# A nanobody against a Burkholderiales DUF1488 family protein

A lone arginine stands among the acidic side chains of this site on a DUF1488 family protein from Burkholderiales. Nearby, a valine and two prolines offer a nonpolar surface.

Target sequence: MAQDTPPERSQDVLHDVRIGDFAGRDGVYFNAGLAWSHRKFVVTRDALEKLDDAVLPSPEYIHLAFDKHVKKISEKVVNILSVGAHVGNPIVLQASDFEH

Starting nanobody: QVQLVESGGGLVQAGGSLRLSCAASGSTISDYYIGWYRQAPGKQRDFLAVINGGGKTNYADSVKGRFTISRDNAKNTAYLQMNSLKVEDTAVYYCAAWRSTSLYPDYWGQGTQVTVSS

Predicted complex (target, then binder):
């Protein structure tokens, strides 16, 4: 049942965090790496609004919501990187990715 | 093109209440974010409250518990109920609208004055 855990702090795998609207995807963009798997991600505004259960009216609120939920986001990212099967550049984390 | 018109401002005594309206025309705004902001003379425009198309809300800490944003999509209108008003709430109040694909408001009303006297 139990497998090797992610790094001591899962948020430590995230870097180059920035807010953007690249290619019509509002959200927080970041890079993340684990061993030989290194990918670009976006957590969408809609996903952050679901995580925070709040409307995020500006980049300041979006960034605060990301920071507040960074542990859960990082855990999802580590799981994705560990599996290695996701496609896309960036990999998009949507509201549905945080329902369970 | 969306046009926004605020109404309901005026003079009110401290501790009183006012209800502001933001009527939209030109396009249906049912899936827009609608926000309320205010600006006192010589100060930056401050965020107060926001509501999305589905009715979820958020508030600035300075007004949480006193102000309530709502919308009536059938009337293409949003509201700000302001209770327990303080002299510090004196400002021009603006409504704003934007789509979820915009990081910042796209449309602004011209504002309505609220003056709270002690």
């Amino acid at each position: 049942m139990a497998q090797d855990t992610p790094p001591e702090r899962s948020q430590d795998v995230l870097h180059d965090v920035r807010i953007g609207d690249f290619a019509g995807r509002d959200g927080v963009y970041f890079n993340a790496g684990l061993a030989w798997s290194h990918r670009k991600f976006v957590v969408t505004r809609d996903a952050l609004e679901k995580l925070d259960d709040a409307v995020l009216p500006s980049p300041e609120y979006i960034h605060l919501a990301f920071d507040k939920h960074v542990k859960k986001i990082s855990e999802k990212v580590v799981n994705i990187l560990s599996v290695g099967a996701h496609v896309g550049n960036p990999i998009v984390l949507q509201a549905s990715d945080f329902e369970h | 093109q969306v046009q926004l018109v605020e109404s309901g401002g005026g003079l009110v005594q401290a501790g009183g209440s006012l209800r502001l309206s933001c009527a939209a025309s030109g396009s249906t705004i049912s899936d827009y974010y609608i926000g309320w902001y205010r600006q006192a003379p010589g100060k930056q425009r401050d965020f107060l409250a926001v509501i999305n198309g589905g009715g979820k809300t958020n508030y600035a800490d300075s007004v949480k518990g006193r102000f309530t944003i709502s919308r009536d999509n059938a009337k293409n209108t949003a509201y700000l109920q302001m209770n327990s008003l303080k002299v510090e709430d004196t400002a021009v109040y603006y409504c704003a609208a934007w789509r979820s694909t915009s990081l910042y408001p796209d449309y602004w009303g011209q504002g309505t004055q609220v003056t709270v006297s002690s």

All structures and binding outcomes here are computed, and none is measured experimentally.

That arginine, target Arg45, initially hydrogen-bonds to the backbone of the binder's CDR3 loop, while CDR2 gathers around target Val55. Numbering is sequential along each chain and follows no antibody scheme. Each variant is compared with the baseline, the best design at that point.

## The CDR2 and CDR3 contacts

Against the starting baseline, N58S/L103N/Y104G is predicted to make a poorer binder. Binder Asn58 originally hydrogen-bonds to the backbone of target Val55, and binder Leu103 and Tyr104 both rest on target Pro59. The variant cannot be placed reliably, so lost nonpolar cover over the proline is only a plausible cause.

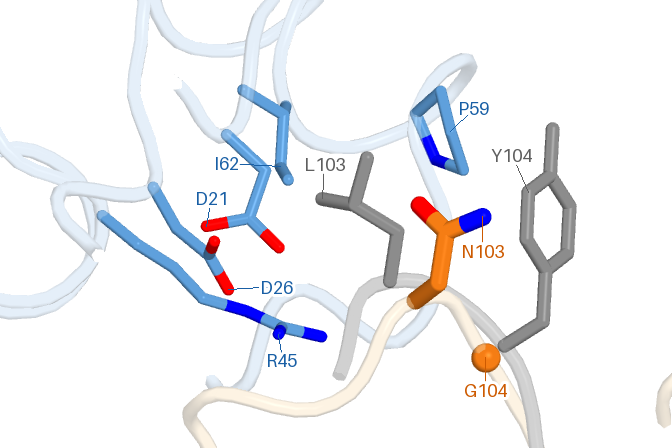
L103N and Y104G overlaid on the baseline pose near target Asp21, Asp26 and Pro59, with old side chains gray, new ones orange and target residues blue. Here and below, any dashes link polar atoms that lie close in one sampled model; the text goes by what most predictions agree on, which may be fewer bonds.

The N58R/W98Y/L103E variant binds worse in the prediction. It shrinks binder Trp98, which lies against target Pro57, and puts a carboxylate where binder Leu103 meets target Asp21 and Asp26. Repulsion is a reasonable suspicion, though no dependable pose confirms it.

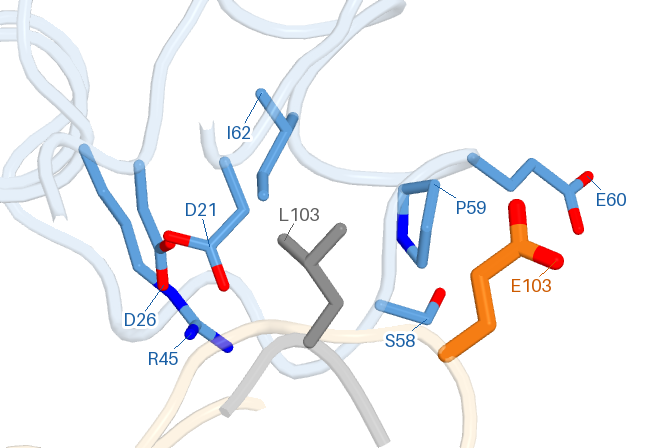
L103E overlaid on the baseline pose, with target Asp21, Asp26, Pro59 and Glu60.

N52A/T57I/Y104N is expected to weaken binding. In the baseline, binder Asn52 leans on target Val55, which binder Thr57 only grazes. The new contacts are uncertain, but shorter side chains at binder positions 52 and 104 may loosen both loops.

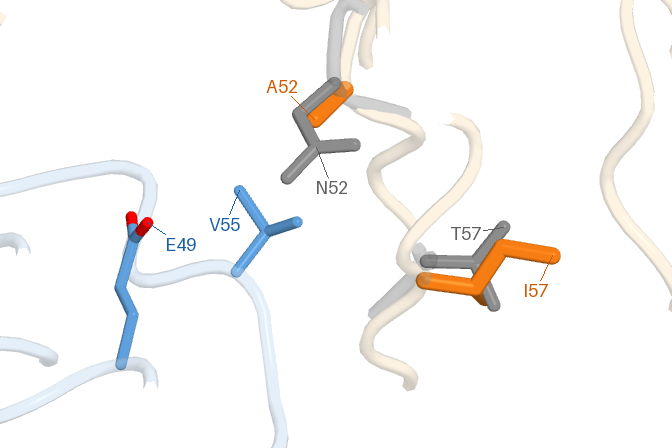
N52A and T57I beside target Glu49 and Val55.

With N52K/N58V/T101Q applied, predicted binding is reduced. Both binder asparagines that touch target Val55 are replaced, and valine has no side-chain group to reproduce the hydrogen bond from position 58. The pose is unresolved, and the effects cannot be separated.

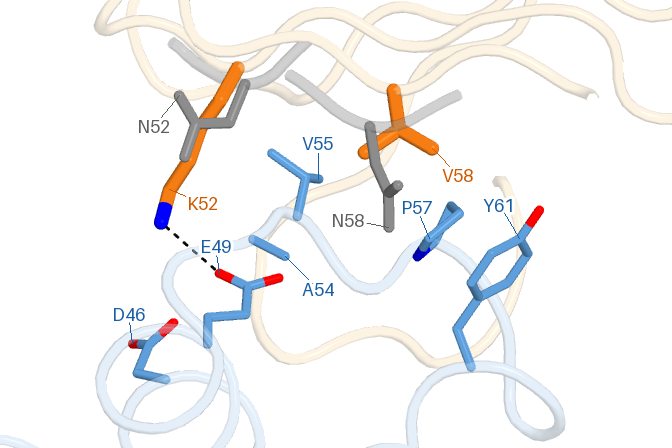
N58V and N52K with target Glu49, Val55, Pro57 and Tyr61.

As modelled, N58P/S100G/L103V seems to bind less strongly than the baseline. Proline removes the amide of binder Asn58, glycine may loosen the binder backbone where it meets target Arg45, and valine has less reach toward target Pro59. These remain inferences, since no clear placement emerges.

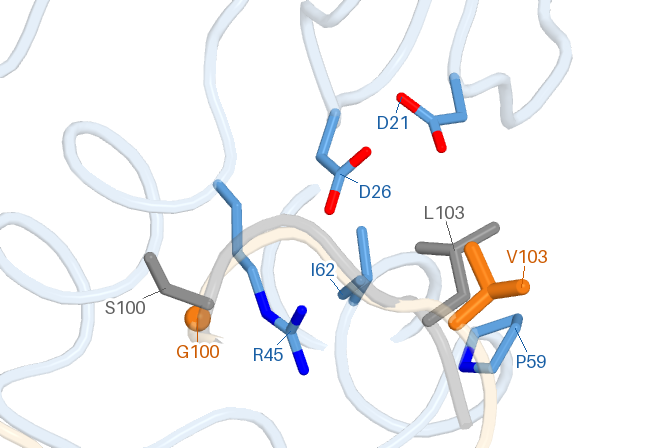
L103V and S100G overlaid on the baseline pose, near target Asp21, Arg45 and Pro59.

W98E/T101Y/S102Y is predicted to leave the nanobody a poorer binder than the baseline. The binder's indole on target Pro57 becomes an acid facing an already acidic site, and two bulky rings enter the turn beside target Arg45. Either could hurt, but the new geometry is unsettled.

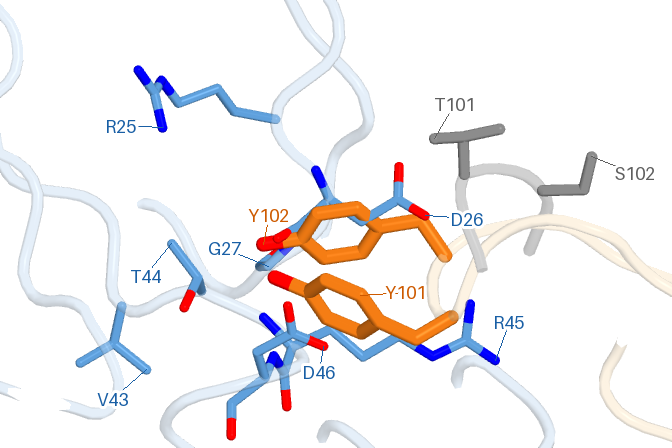
S102Y and T101Y overlaid on the baseline pose, with target Asp26, Arg45 and Asp46.

For S102T alone, the prediction is worse binding. Binder Ser102 holds target Arg45 through its backbone, which threonine could also do. The variant has no trustworthy pose, and the contacts do not explain the result.

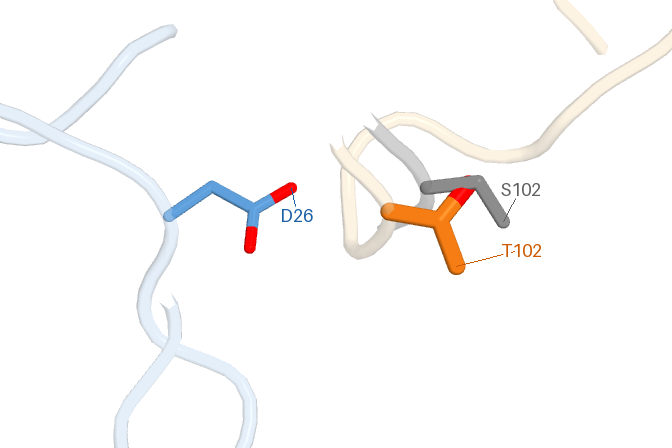
S102T near target Asp26.

N58D is expected to weaken binding. Aspartate is about the size of binder Asn58 but cannot donate a side-chain hydrogen bond, and it adds negative charge. Although its placement is uncertain, this isolated mutation suggests that the neutral amide suits the backbone of target Val55.

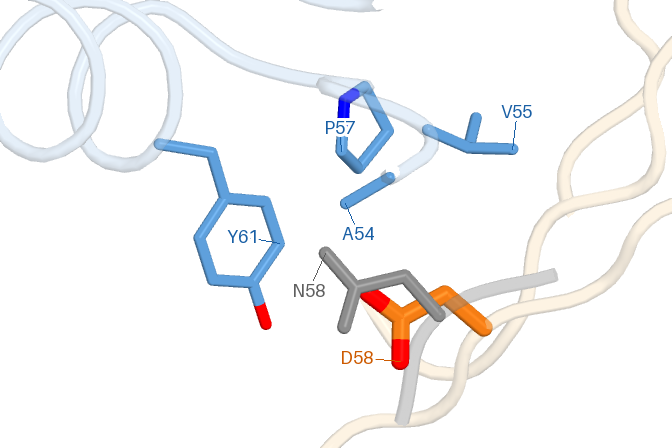
N58D with target Ala54, Val55, Pro57 and Tyr61.

With Y33F/W98L/Y104W applied, computed binding is reduced. Binder Tyr33 loses the hydroxyl that bonds to target Glu49, and the binder rings against target Pro57 and Pro59 are both replaced. No firm pose shows which matters most. The starting design remains the baseline.

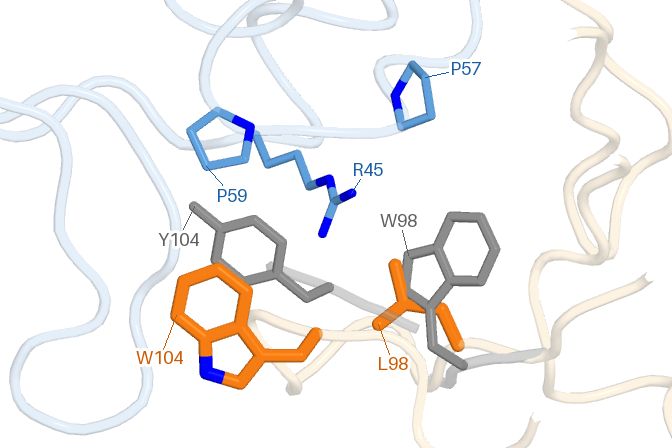
Y104W and W98L overlaid on the baseline pose, with target Arg45, Pro57 and Pro59.

## The target stretch from Asp53 to Pro59

The K56M/T57M/T101R variant seems, as modelled, to bind more strongly than the baseline. Binder Lys56 gives up a salt bridge to target Asp53, and its replacement lies along target Asp53, Ala54 and Val55. Binder Met57 makes a backbone-to-backbone hydrogen bond with that valine. Where binder Thr101 only brushes target Asp26, arginine bonds to the backbone of target Gly24 and, through its own backbone, to target Arg45. Both loops appear better seated, though no single mutation can take the credit. All three carry forward.

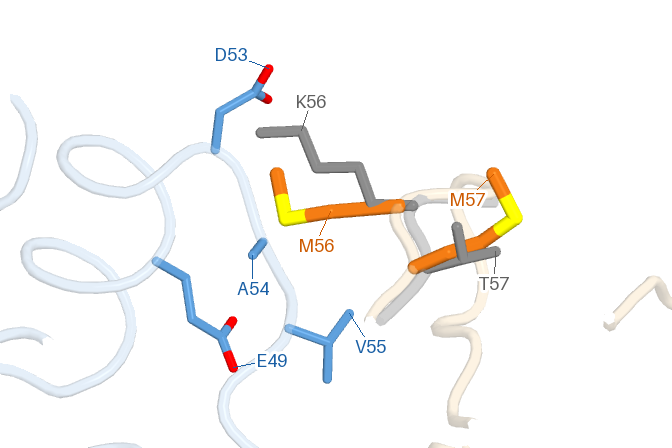
K56M and T57M beside target Glu49, Asp53, Ala54 and Val55.

Against this new baseline, Y104I is predicted to make a far poorer binder. Binder Tyr104 rests on target Pro59, and with isoleucine the complex loses any reliable arrangement. Aromatic faces pair well with proline rings, so hydrophobicity alone is probably insufficient here.

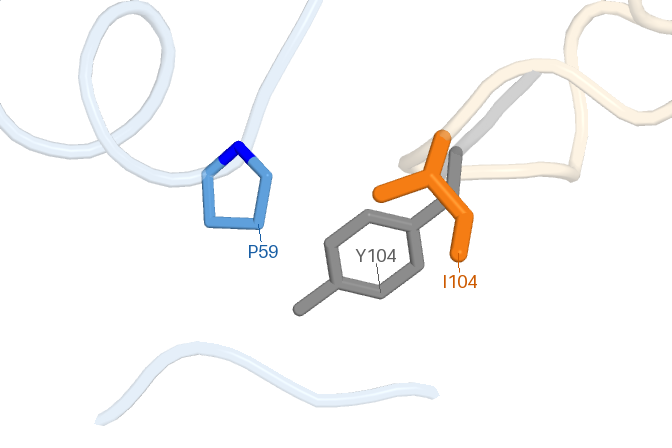
Y104I overlaid on the baseline pose at target Pro59.

## The target helix carrying Arg45, Asp46 and Glu49

For Y33R, the prediction is better binding. Binder Tyr33 hydrogen-bonds to target Glu49, whereas arginine forms salt bridges with both target Asp46 and Glu49 and keeps the contact with target Val55. Binder Met56 also comes to touch target Glu49. The paired acids apparently outweigh the like charge of target Arg45 close by. Y33R joins the baseline.

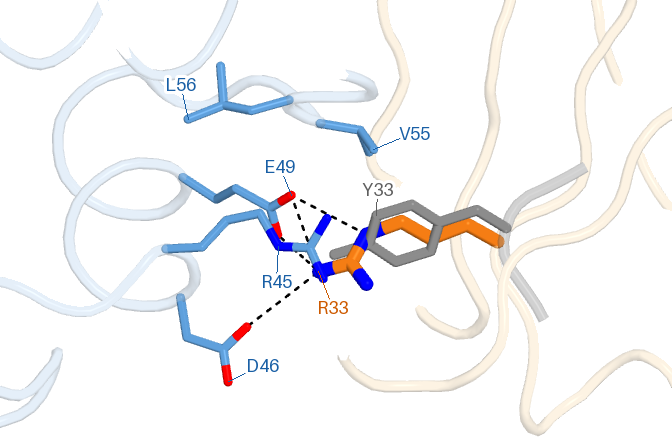
Y33R with target Arg45, Asp46, Glu49 and Val55.

R33Y/R101T/Y104N is expected to weaken binding. The salt bridges of binder Arg33 give way to a hydrogen bond with target Glu49. Binder Thr101 scarcely reaches target Gly24 and Asp26, binder Asn104 only skims target Pro59, and binder Trp98 loses a hydrogen bond to the backbone of target Pro57. The cost may be shared among these losses.

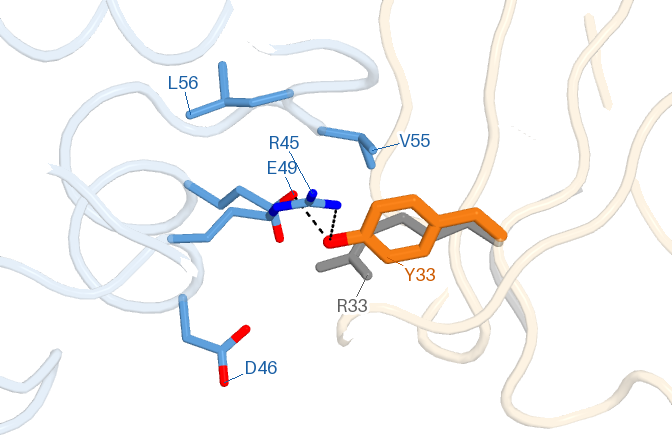
R33Y with target Arg45, Asp46, Glu49 and Val55.

With R33Y/M56R/R101T applied, predicted binding is greatly reduced. The same two reversions bring the same losses, and the bond from binder Trp98 again disappears. Binder Arg56 restores a salt bridge to target Asp53 but lacks methionine's contact with target Glu49. That bridge evidently cannot compensate, although the contacts do not explain the size of the drop.

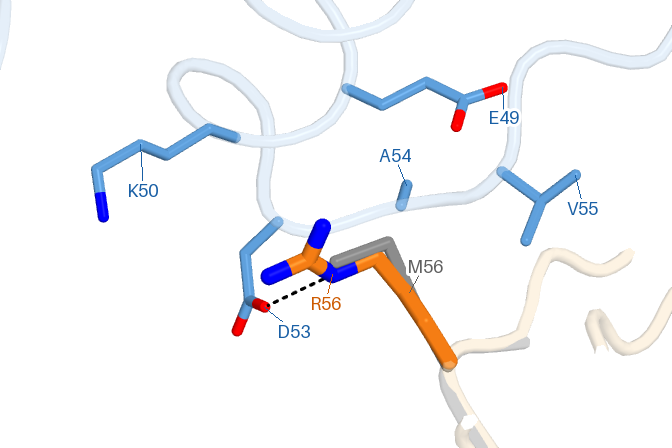
M56R near target Glu49, Lys50, Asp53 and Val55.

## CDR3 and the target loop around Asp21 and Asp26

In the prediction, T28S/S100N/S102T appears to bind more strongly than the baseline. Binder position 28 has no lasting target contact before or after, position 100 loses a faint touch on target Arg45, and position 102 keeps its backbone bond to that arginine. Binder Tyr104 gains contact with target Ser58, perhaps through a small loop shift. Because S102T alone is unfavorable in the starting design, its effect may depend on context or be offset by its partners. All three carry forward.

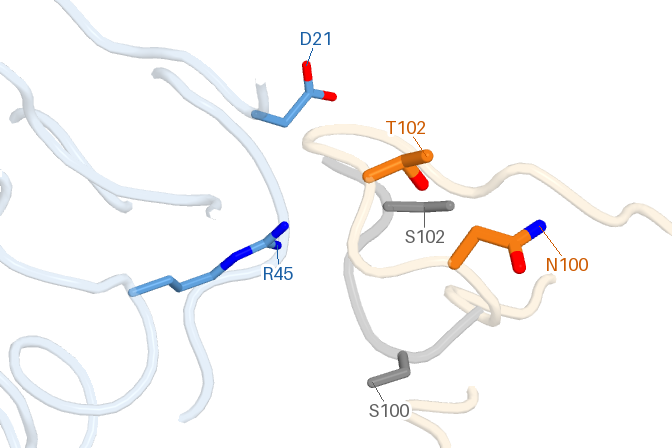
S102T and S100N with target Asp21 and Arg45.

Against that baseline, N58V/R101E/L103Q is predicted to make a much poorer binder. Binder Arg101 now forms salt bridges with target Asp26 and Asp46, so glutamate would face two like charges. The variant also removes the amide of binder Asn58 and makes position 103 polar. With no credible pose, the blame cannot be divided.

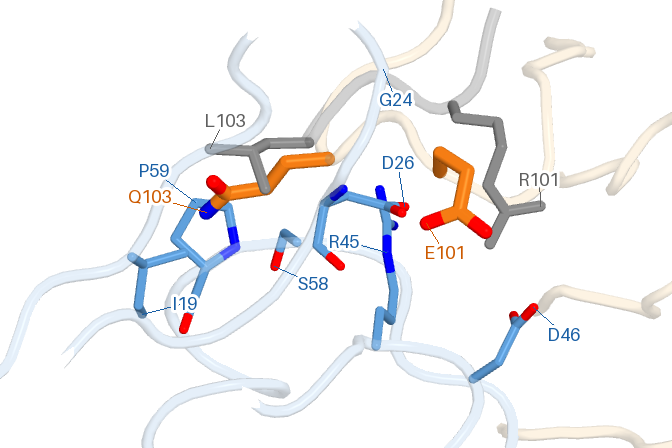
L103Q and R101E overlaid on the baseline pose, with target Ile19, Asp26, Asp46 and Pro59.

For L103R, the prediction is far worse binding. Binder Leu103 nestles against target Ile19, Gly20, Asp21 and Pro59, with a backbone hydrogen bond to the aspartate. The arginine variant cannot be placed with confidence. Despite the surrounding acids, this spot probably needs a compact nonpolar side chain.

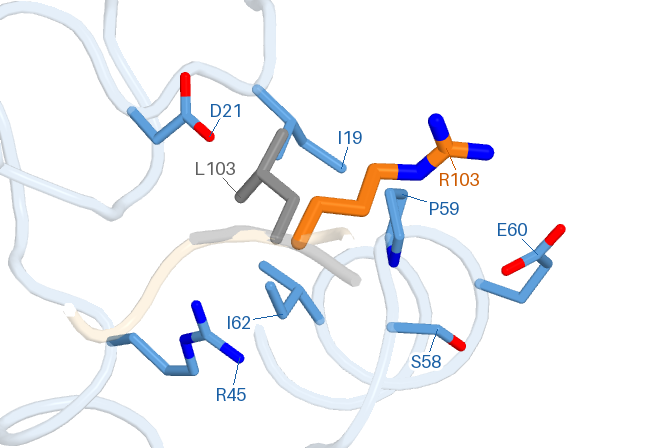
L103R overlaid on the baseline pose, with target Ile19, Asp21, Arg45 and Pro59.

## The whole interface

The best design carries T28S/Y33R/K56M/T57M/S100N/T101R/S102T. It is predicted to bind far better than the starting nanobody, with moderate confidence in the modelled interface.

Final nanobody: QVQLVESGGGLVQAGGSLRLSCAASGSSISDYRIGWYRQAPGKQRDFLAVINGGGMMNYADSVKGRFTISRDNAKNTAYLQMNSLKVEDTAVYYCAAWRNRTLYPDYWGQGTQVTVSS

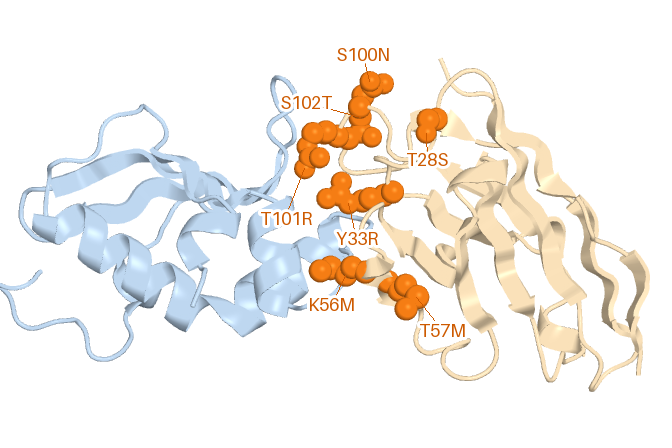
The final complex, with the target pale blue, the binder pale orange and side chains that differ from the start as orange spheres.

The predictions favor positive charge at particular places: binder Arg33 against target Asp46 and Glu49, and binder Arg101 against target Asp26 and Asp46. Only the first is supported by an isolated mutation. Around target Val55, they favor close packing and hydrogen bonds to the backbone, supplied by binder Asn58 and, on joint evidence, Met56 and Met57. Over target Pro59, they favor leucine at binder position 103 and tyrosine at 104. Binder Phe47 and Trp98 cover target Pro57, though neither is tested alone.

The same predictions argue against adding acids to this face of the binder, exchanging its Tyr104 ring for a branched aliphatic group, or putting a charge at its position 103 simply because target aspartates lie nearby.